Interviewer: A tryptophan on an exposed strand marks this site on a bacterial acyl dehydratase. The binder is a 72-residue miniprotein.

Target: MGAKQIYFEDVNVGDEVPSMVKNPTRAQLFMYSAITWNVHRIHYDRDYAKLEEHPDVLVHGPLQGAFLGQYMTDWIGPEGTLKKIVWSNRERSFADEPYIMKGRIKDKRSEKGVNMVDCEIWGENKDGEHLALGSATVVLPSRGK

Starting binder: NDDWIELLEAMARARELHDALMAALAENGDDDDDDDDVYELDDESGSEDGLEVLVELAETNDRIAELWERLQ

The predicted pose of the binder on its target:
Amino acid sequence: MGAKQIYFEDVNVGDEVPSMVKNPTRAQLFMYSAITWNVHRIHYDRDYAKLEEHPDVLVHGPLQGAFLGQYMTDWIGPEGTLKKIVWSNRERSFADEPYIMKGRIKDKRSEKGVNMVDCEIWGENKDGEHLALGSATVVLPSRGK
Amino acid sequence: NDDWIELLEAMARARELHDALMAALAENGDDDDDDDDVYELDDESGSEDGLEVLVELAETNDRIAELWERLQ
């Protein structure tokens, strides 16, 4: 749980970002629908979702984006900054199944003392299918040498 | 009780964050080229910070789930 800080000098192109797993429950998705007034039944009504040939209720698109944003900020630490995130939804994500987030460093650069790192990021289900694909740009602190 | 109050407050905050997030996403994808499943947020649009809203929404949603489990 501690606030761990990642520094620009400590990351390299090709490195894997440590994975993060979310396990959204059906109750959680029901509450999210109620909070956001998203009345589409596929997110909270299991019988309706099965009628539309989904095995369970679906995780909301914006919530998936929130997971990915948190994935980045948890990794980079309190002195890091998320500058950009892009994502698109792919395979369906369901209640009570793991949402496994992974990433890889694709580029690092320094411009006018701002240390930027570009990451490829994605979500997988337990079978390795992509739930989301995306990218992010983060700013990391220097160790001050 | 205090946990119920905290849950209701977190839910209210999550709604505010959701509304702000949807506004930020619409601003970035409002050119009508049918943004099907592609979403984008960055900090270059002036003072609006959809990125902070996105992350706080995830944290608030975690808190809601935690409180709900305690109330079971």

How do they meet?

Designer: A binder strand pairs with the target strand carrying Trp87, while two binder helices cover the neighbouring helical surface. Every structure and binding verdict here comes from computation, not experiment. Each step mutates the parent sequence, the best binder so far.

Interviewer: What comes of tyrosine 39 to glutamine with leucine 51 to glycine?

Designer: Predicted binding is weaker. Gln39 keeps the backbone hydrogen bond and packing with target Trp87. But Leu51, in the second helix, lay against target Leu82, Lys83 and Lys84, and glycine only grazes Leu82. Losing that side chain is the likelier cause.

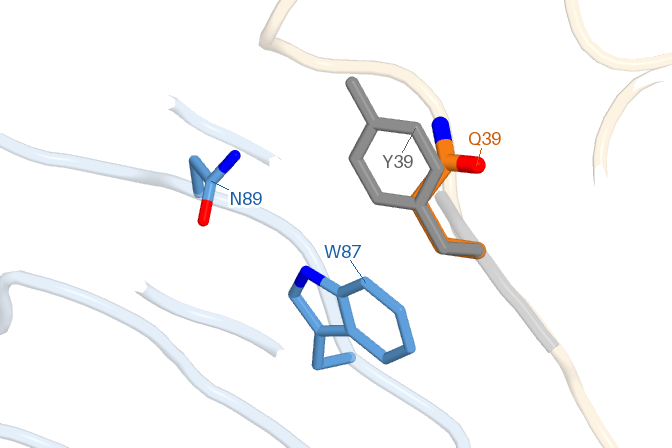
Tyrosine 39 to glutamine beside target Trp87 and Asn89, with the old side chain gray, the new orange and the target blue. Dashes in these pictures mark polar contacts in a single prediction; a bond that most other predictions lack is treated as absent in the text.

Interviewer: And aspartate 42 to serine with leucine 54 to serine?

Designer: The modelled interaction gets weaker. Ser42 still touches target Lys84. Leu54 spanned the target's helix and strand, contacting Gly65, Ala66, Ile85 and Trp87; small, polar serine merely brushes the first two, probably leaving a nonpolar hollow unfilled.

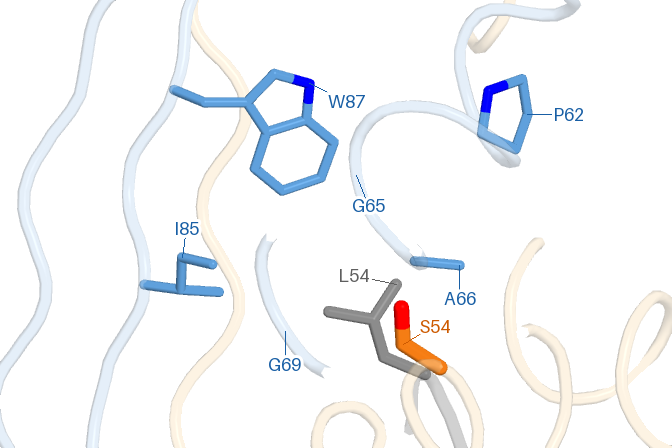
Leucine 54 to serine among target Gly65, Ala66, Ile85 and Trp87.

Interviewer: Methionine 22 to tryptophan, with leucine 41 to serine?

Designer: The pair is predicted to impair binding severely, leaving no reliable placement. Met22, in the first helix, rested on target Pro62, and Leu41 made a backbone hydrogen bond with target Ile85. Crowding by tryptophan or a less stable strand could be responsible.

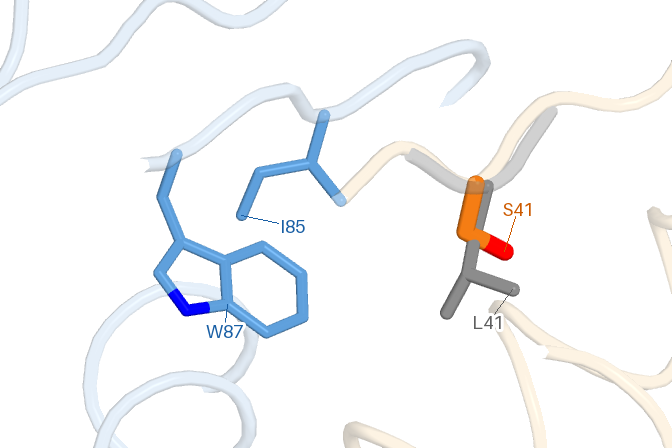
Leucine 41 to serine near target Ile85 and Trp87.

Interviewer: What about methionine 11 to isoleucine and aspartate 37 to lysine?

Designer: Predicted binding is about the same. Ile11 preserves the first helix's nonpolar contact with target Ile35. In the loop, Asp37 touched target Asn89, which lysine hardly reaches, so that contact seems dispensable.

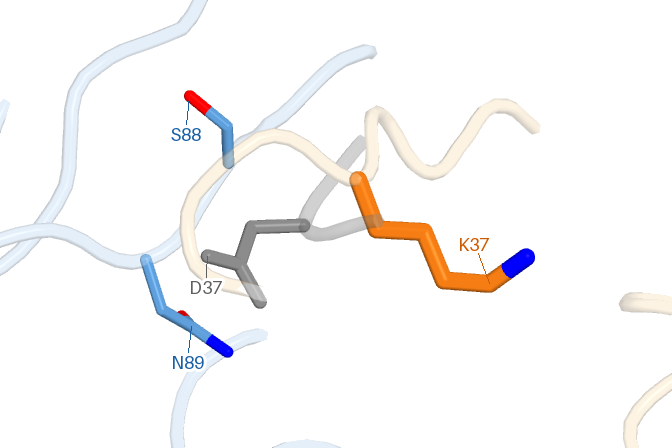
Aspartate 37 to lysine near target Ser88 and Asn89.

Interviewer: Alanine 14 to lysine, together with leucine 41 to lysine?

Designer: This binder is far less likely to bind, by the model, and has no dependable pose. Ala14 faced target Ile35, and Leu41 paired with target Ile85. Either mutation might bring charge into nonpolar surroundings.

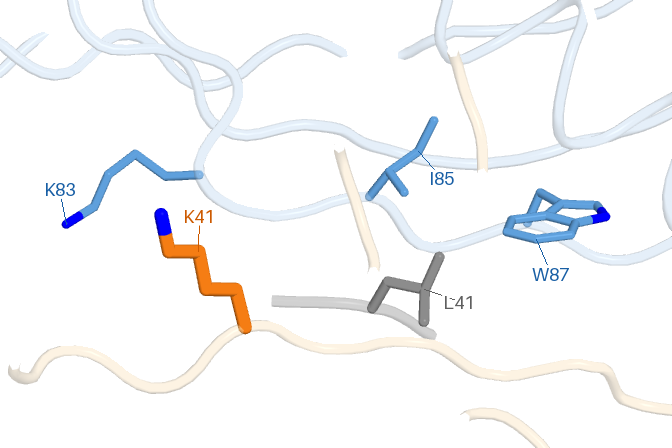
Leucine 41 to lysine, laid onto the earlier design's pose, near target Lys83, Ile85 and Trp87.

Interviewer: Leucine 41 to glutamine and leucine 54 to alanine?

Designer: The modelled interaction gets much weaker, and the binder's position becomes uncertain. Alanine probably cannot span target Ala66 to Trp87 as Leu54 did, while glutamine makes the paired strand more polar. Their effects cannot be separated.

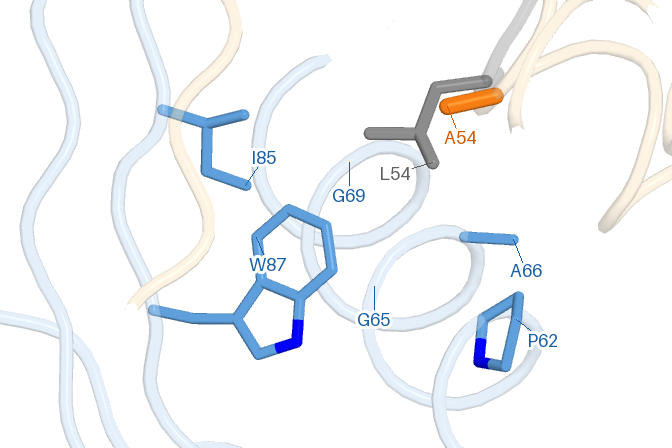
Leucine 54 to alanine among target Gly65, Ala66, Ile85 and Trp87.

Interviewer: How about leucine 41 to methionine with alanine 58 to methionine?

Designer: It is predicted to bind far more weakly, with no settled arrangement. Ala58, in the second helix, sat against target Ala66 and Gln70, where a long side chain may not fit. Methionine keeps position 41 nonpolar but loses leucine's branched shape.

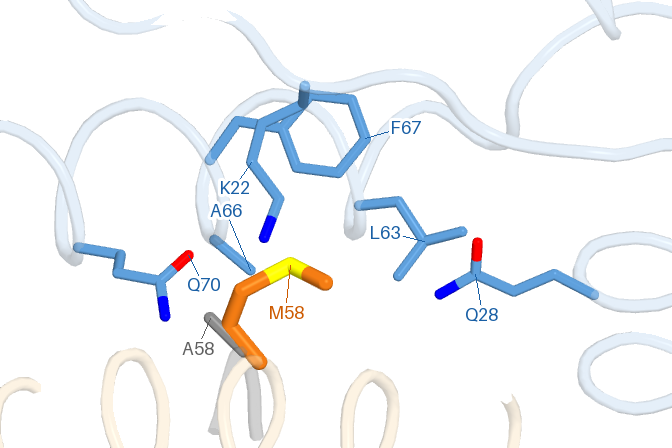
Alanine 58 to methionine near target Leu63, Ala66, Phe67 and Gln70.

Interviewer: Methionine 11 to isoleucine, now with leucine 41 to alanine?

Designer: Predicted binding is much weaker, without a trustworthy complex. Ile11 was tolerated earlier, so suspicion falls on Ala41. Leu41's backbone bond to target Ile85 doesn't explain this, since alanine could make it too. Perhaps leucine's side chain holds the binder strand in place.

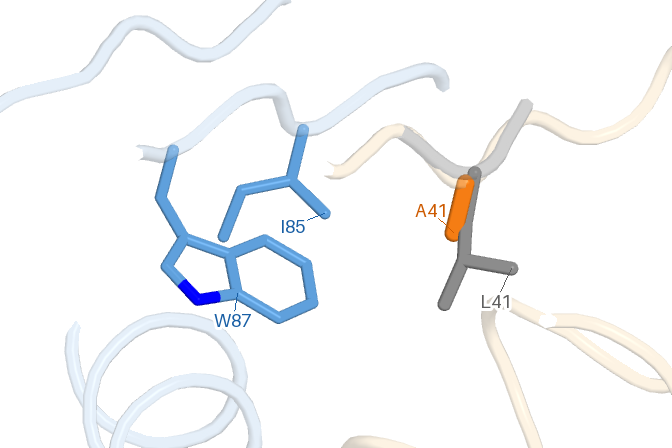
Leucine 41 to alanine near target Ile85 and Trp87.

Interviewer: Histidine 18 to valine and leucine 51 to histidine?

Designer: They are predicted to impair binding greatly, and no convincing pose emerges. His18, in the first helix, contacted target Thr36, and valine is shorter and less suited to helices. A polar ring may also fit poorly where Leu51 met target Leu82 through Lys84.

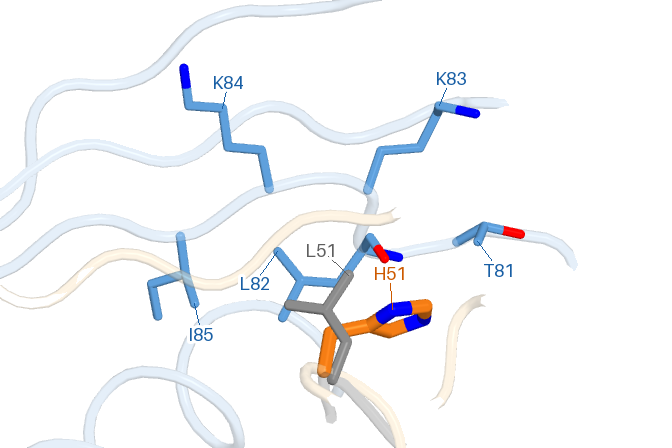
Leucine 51 to histidine beside target Leu82, Lys83 and Lys84.

Interviewer: What happens with tyrosine 39 to phenylalanine and glutamate 40 to tyrosine?

Designer: The modelled interaction is essentially unchanged. Phe39 retains both contacts with target Trp87, so the hydroxyl looks unnecessary. Tyr40 still lies on target Val86 but gives up glutamate's packing and salt bridge with target Lys84, at no apparent net cost.

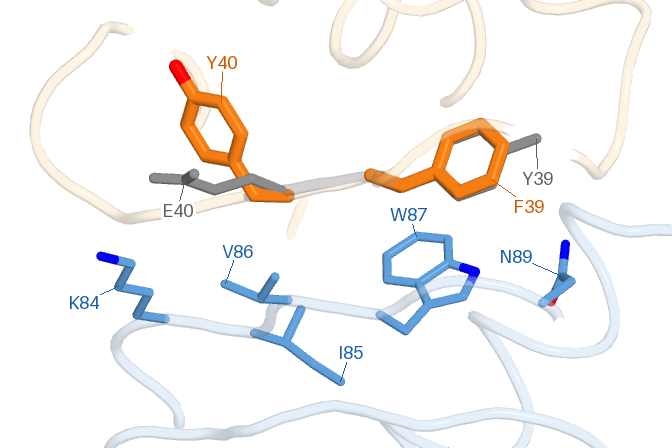
Tyrosine 39 to phenylalanine and glutamate 40 to tyrosine along target Lys84, Val86 and Trp87.

Interviewer: Aspartate 37 to tyrosine, plus aspartate 43 to glutamate?

Designer: Predicted binding holds about level. Tyr37 only skims target Asn89 and its neighbours. Glu43, just past the binder strand, keeps the negative charge and reproduces aspartate's backbone bond, packing and salt bridge with target Lys83.

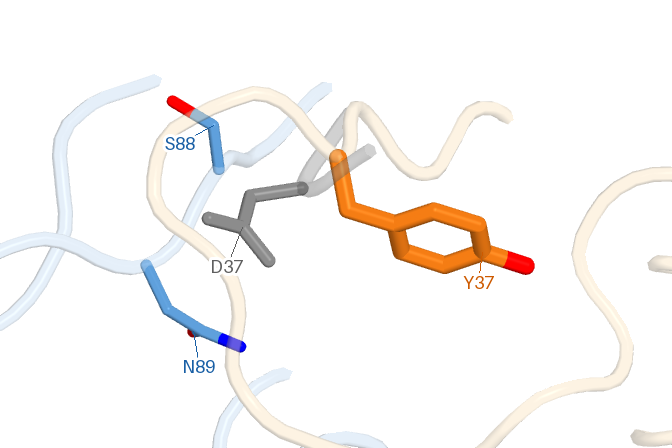
Aspartate 37 to tyrosine near target Ser88 and Asn89.

Interviewer: And aspartate 37 to alanine with aspartate 42 to isoleucine?

Designer: It is about as likely to bind, by the model. Ala37 largely loses target Asn89, while Ile42 still rests on target Lys84. Binder Glu40 loses its salt bridge to that lysine and binder Leu41 gains packing on target Ile85, perhaps compensating.

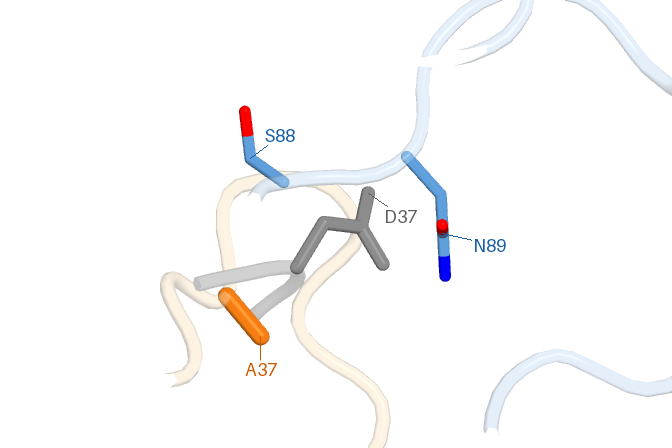
Aspartate 37 to alanine near target Ser88 and Asn89.

Interviewer: Methionine 22 to phenylalanine and asparagine 61 to isoleucine?

Designer: The design is predicted to bind more weakly. Phe22 keeps target Pro62, and Ile61, in the second helix, adds target Tyr32 to its contact with Leu63. Yet binder Leu54 loses target Trp87, and binder Val55 loses target Gly69. The new side chains may nudge that helix out of place.

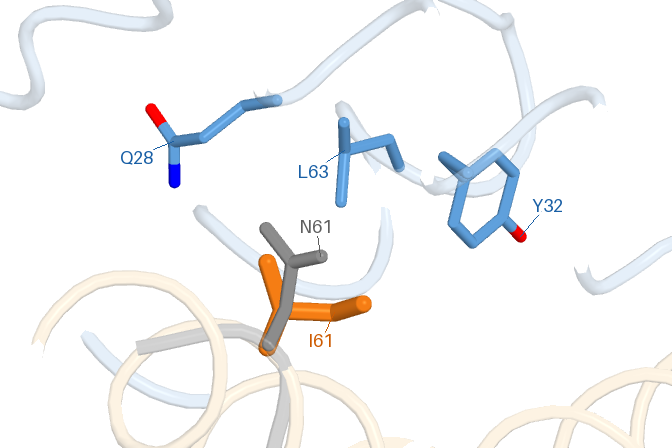
Asparagine 61 to isoleucine near target Gln28, Tyr32 and Leu63.

Interviewer: Methionine 11 to threonine with leucine 21 to tryptophan?

Designer: The modelled interaction gets far weaker, with no credible docking. Threonine offers target Ile35 less nonpolar surface than Met11 did. Leu21, also in the first helix, only grazed target Pro62, but tryptophan may be too bulky there.

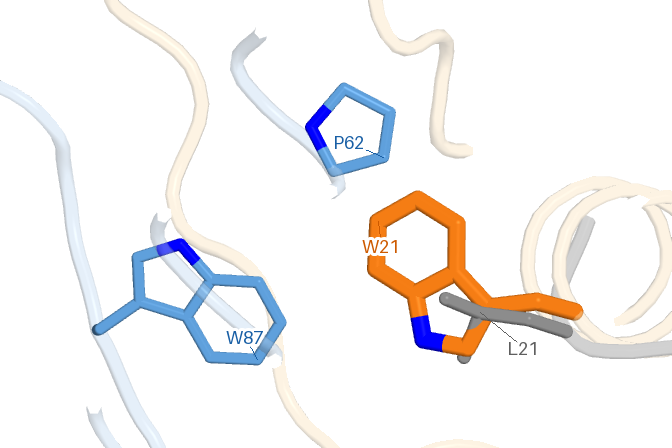
Leucine 21 to tryptophan near target Pro62 and Trp87.

Interviewer: What about aspartate 2 to serine with tyrosine 39 to glutamine?

Designer: This is predicted to improve binding and becomes the parent sequence. Position 2 has no steady target contact before or after, and Gln39 holds target Trp87 as tyrosine did. Binder Leu41 gains packing on Trp87, but the contacts don't reveal which mutation helps. The result does further implicate Gly51 in the first step.

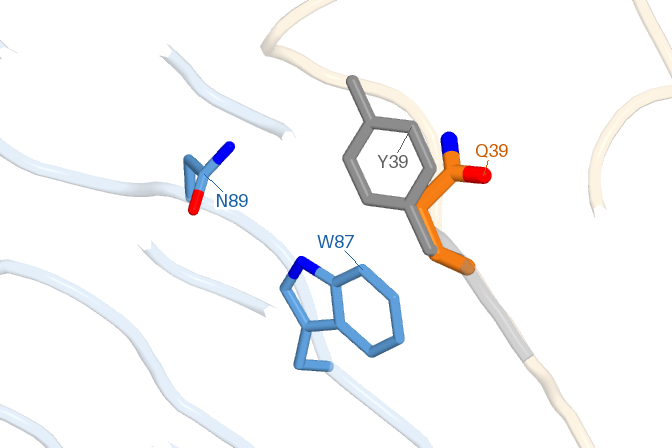
Tyrosine 39 to glutamine beside target Trp87 and Asn89.

Interviewer: From there, alanine 14 to methionine and aspartate 43 to alanine?

Designer: Predicted binding is stronger, and both mutations join the parent sequence. Ala14 scarcely reached target Ile35; the longer methionine lies against both Ile35 and Tyr32, plausibly filling a nonpolar gap. Ala43 loses the salt bridge to target Lys83 but keeps the backbone bond and packing. Binder Asp42 gains a salt bridge with target Lys84, while Leu41 lets go of target Trp87. Neither mutation can claim sole credit.

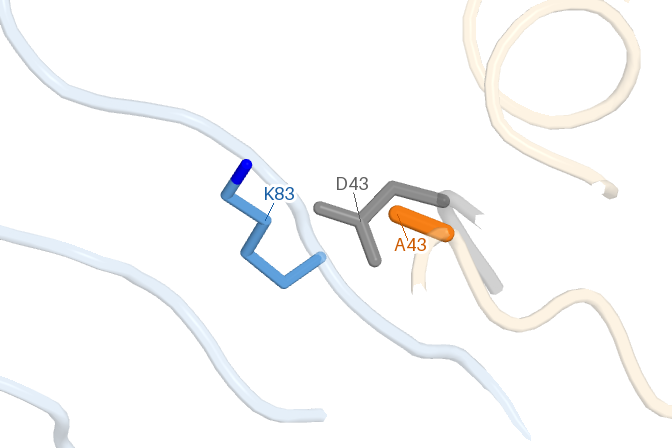
Aspartate 43 to alanine beside target Lys83.

Interviewer: Methionine 14 to glutamine, with leucine 21 to phenylalanine?

Designer: They are predicted to impair binding. Polar Gln14 keeps target Ile35 but loses Tyr32. Phe21 now presses on target Pro62 and Trp87, while binder Leu54 loses Trp87 and Val55 loses target Gly69. The ring may be displacing the second helix.

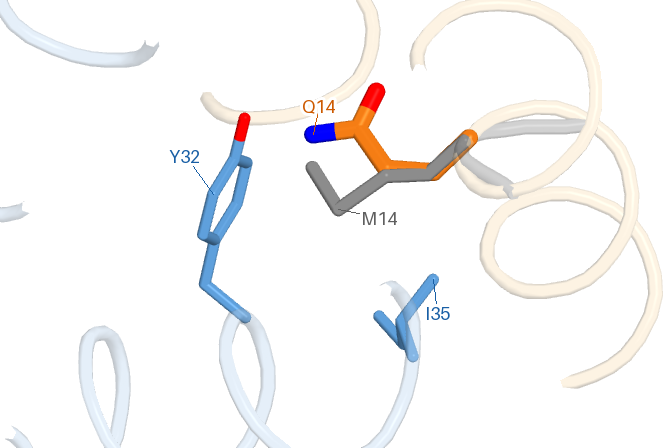
Methionine 14 to glutamine near target Tyr32 and Ile35.

Interviewer: Which design comes out best?

Designer: The one carrying Ser2, Met14, Gln39 and Ala43. It is predicted to bind more tightly than the starting binder, with a confidently modelled interface.

Final binder: NSDWIELLEAMARMRELHDALMAALAENGDDDDDDDDVQELDAESGSEDGLEVLVELAETNDRIAELWERLQ

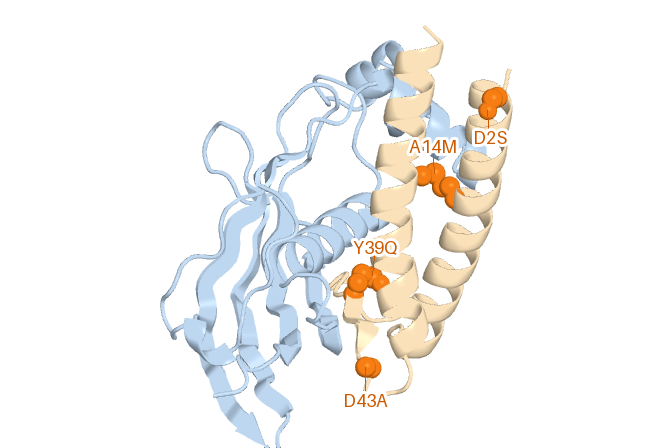
The whole final complex, target pale blue and binder pale orange, with side chains that differ from the start as orange spheres.

Interviewer: So what does this target want from a binder?

Designer: The predictions favor a strand whose backbone at binder positions 39, 41 and 43 pairs with target Trp87, Ile85 and Lys83. Keep Leu41: every replacement accompanied a large predicted loss, although always alongside another mutation. Individual salt bridges along this strand appear optional, and position 37 is permissive.

On the second helix, they favor leucines at 51 and 54 against the target strand, and small Ala58 against target Ala66. The best design also keeps Asp62 bonded to target Lys22 and Gln70, and Ile64 and Trp68 on target Met31, though these are untested. On the first helix, they favor nonpolar side chains at 11 and 14 around target Ile35, with Met14 reaching Tyr32, and His18 on target Thr36.

Avoid small or polar replacements for those leucines, and be wary of aromatic rings at binder positions 21 and 22. New contacts there or at 61 came with weaker predicted binding when Leu54 lost its hold on target Trp87.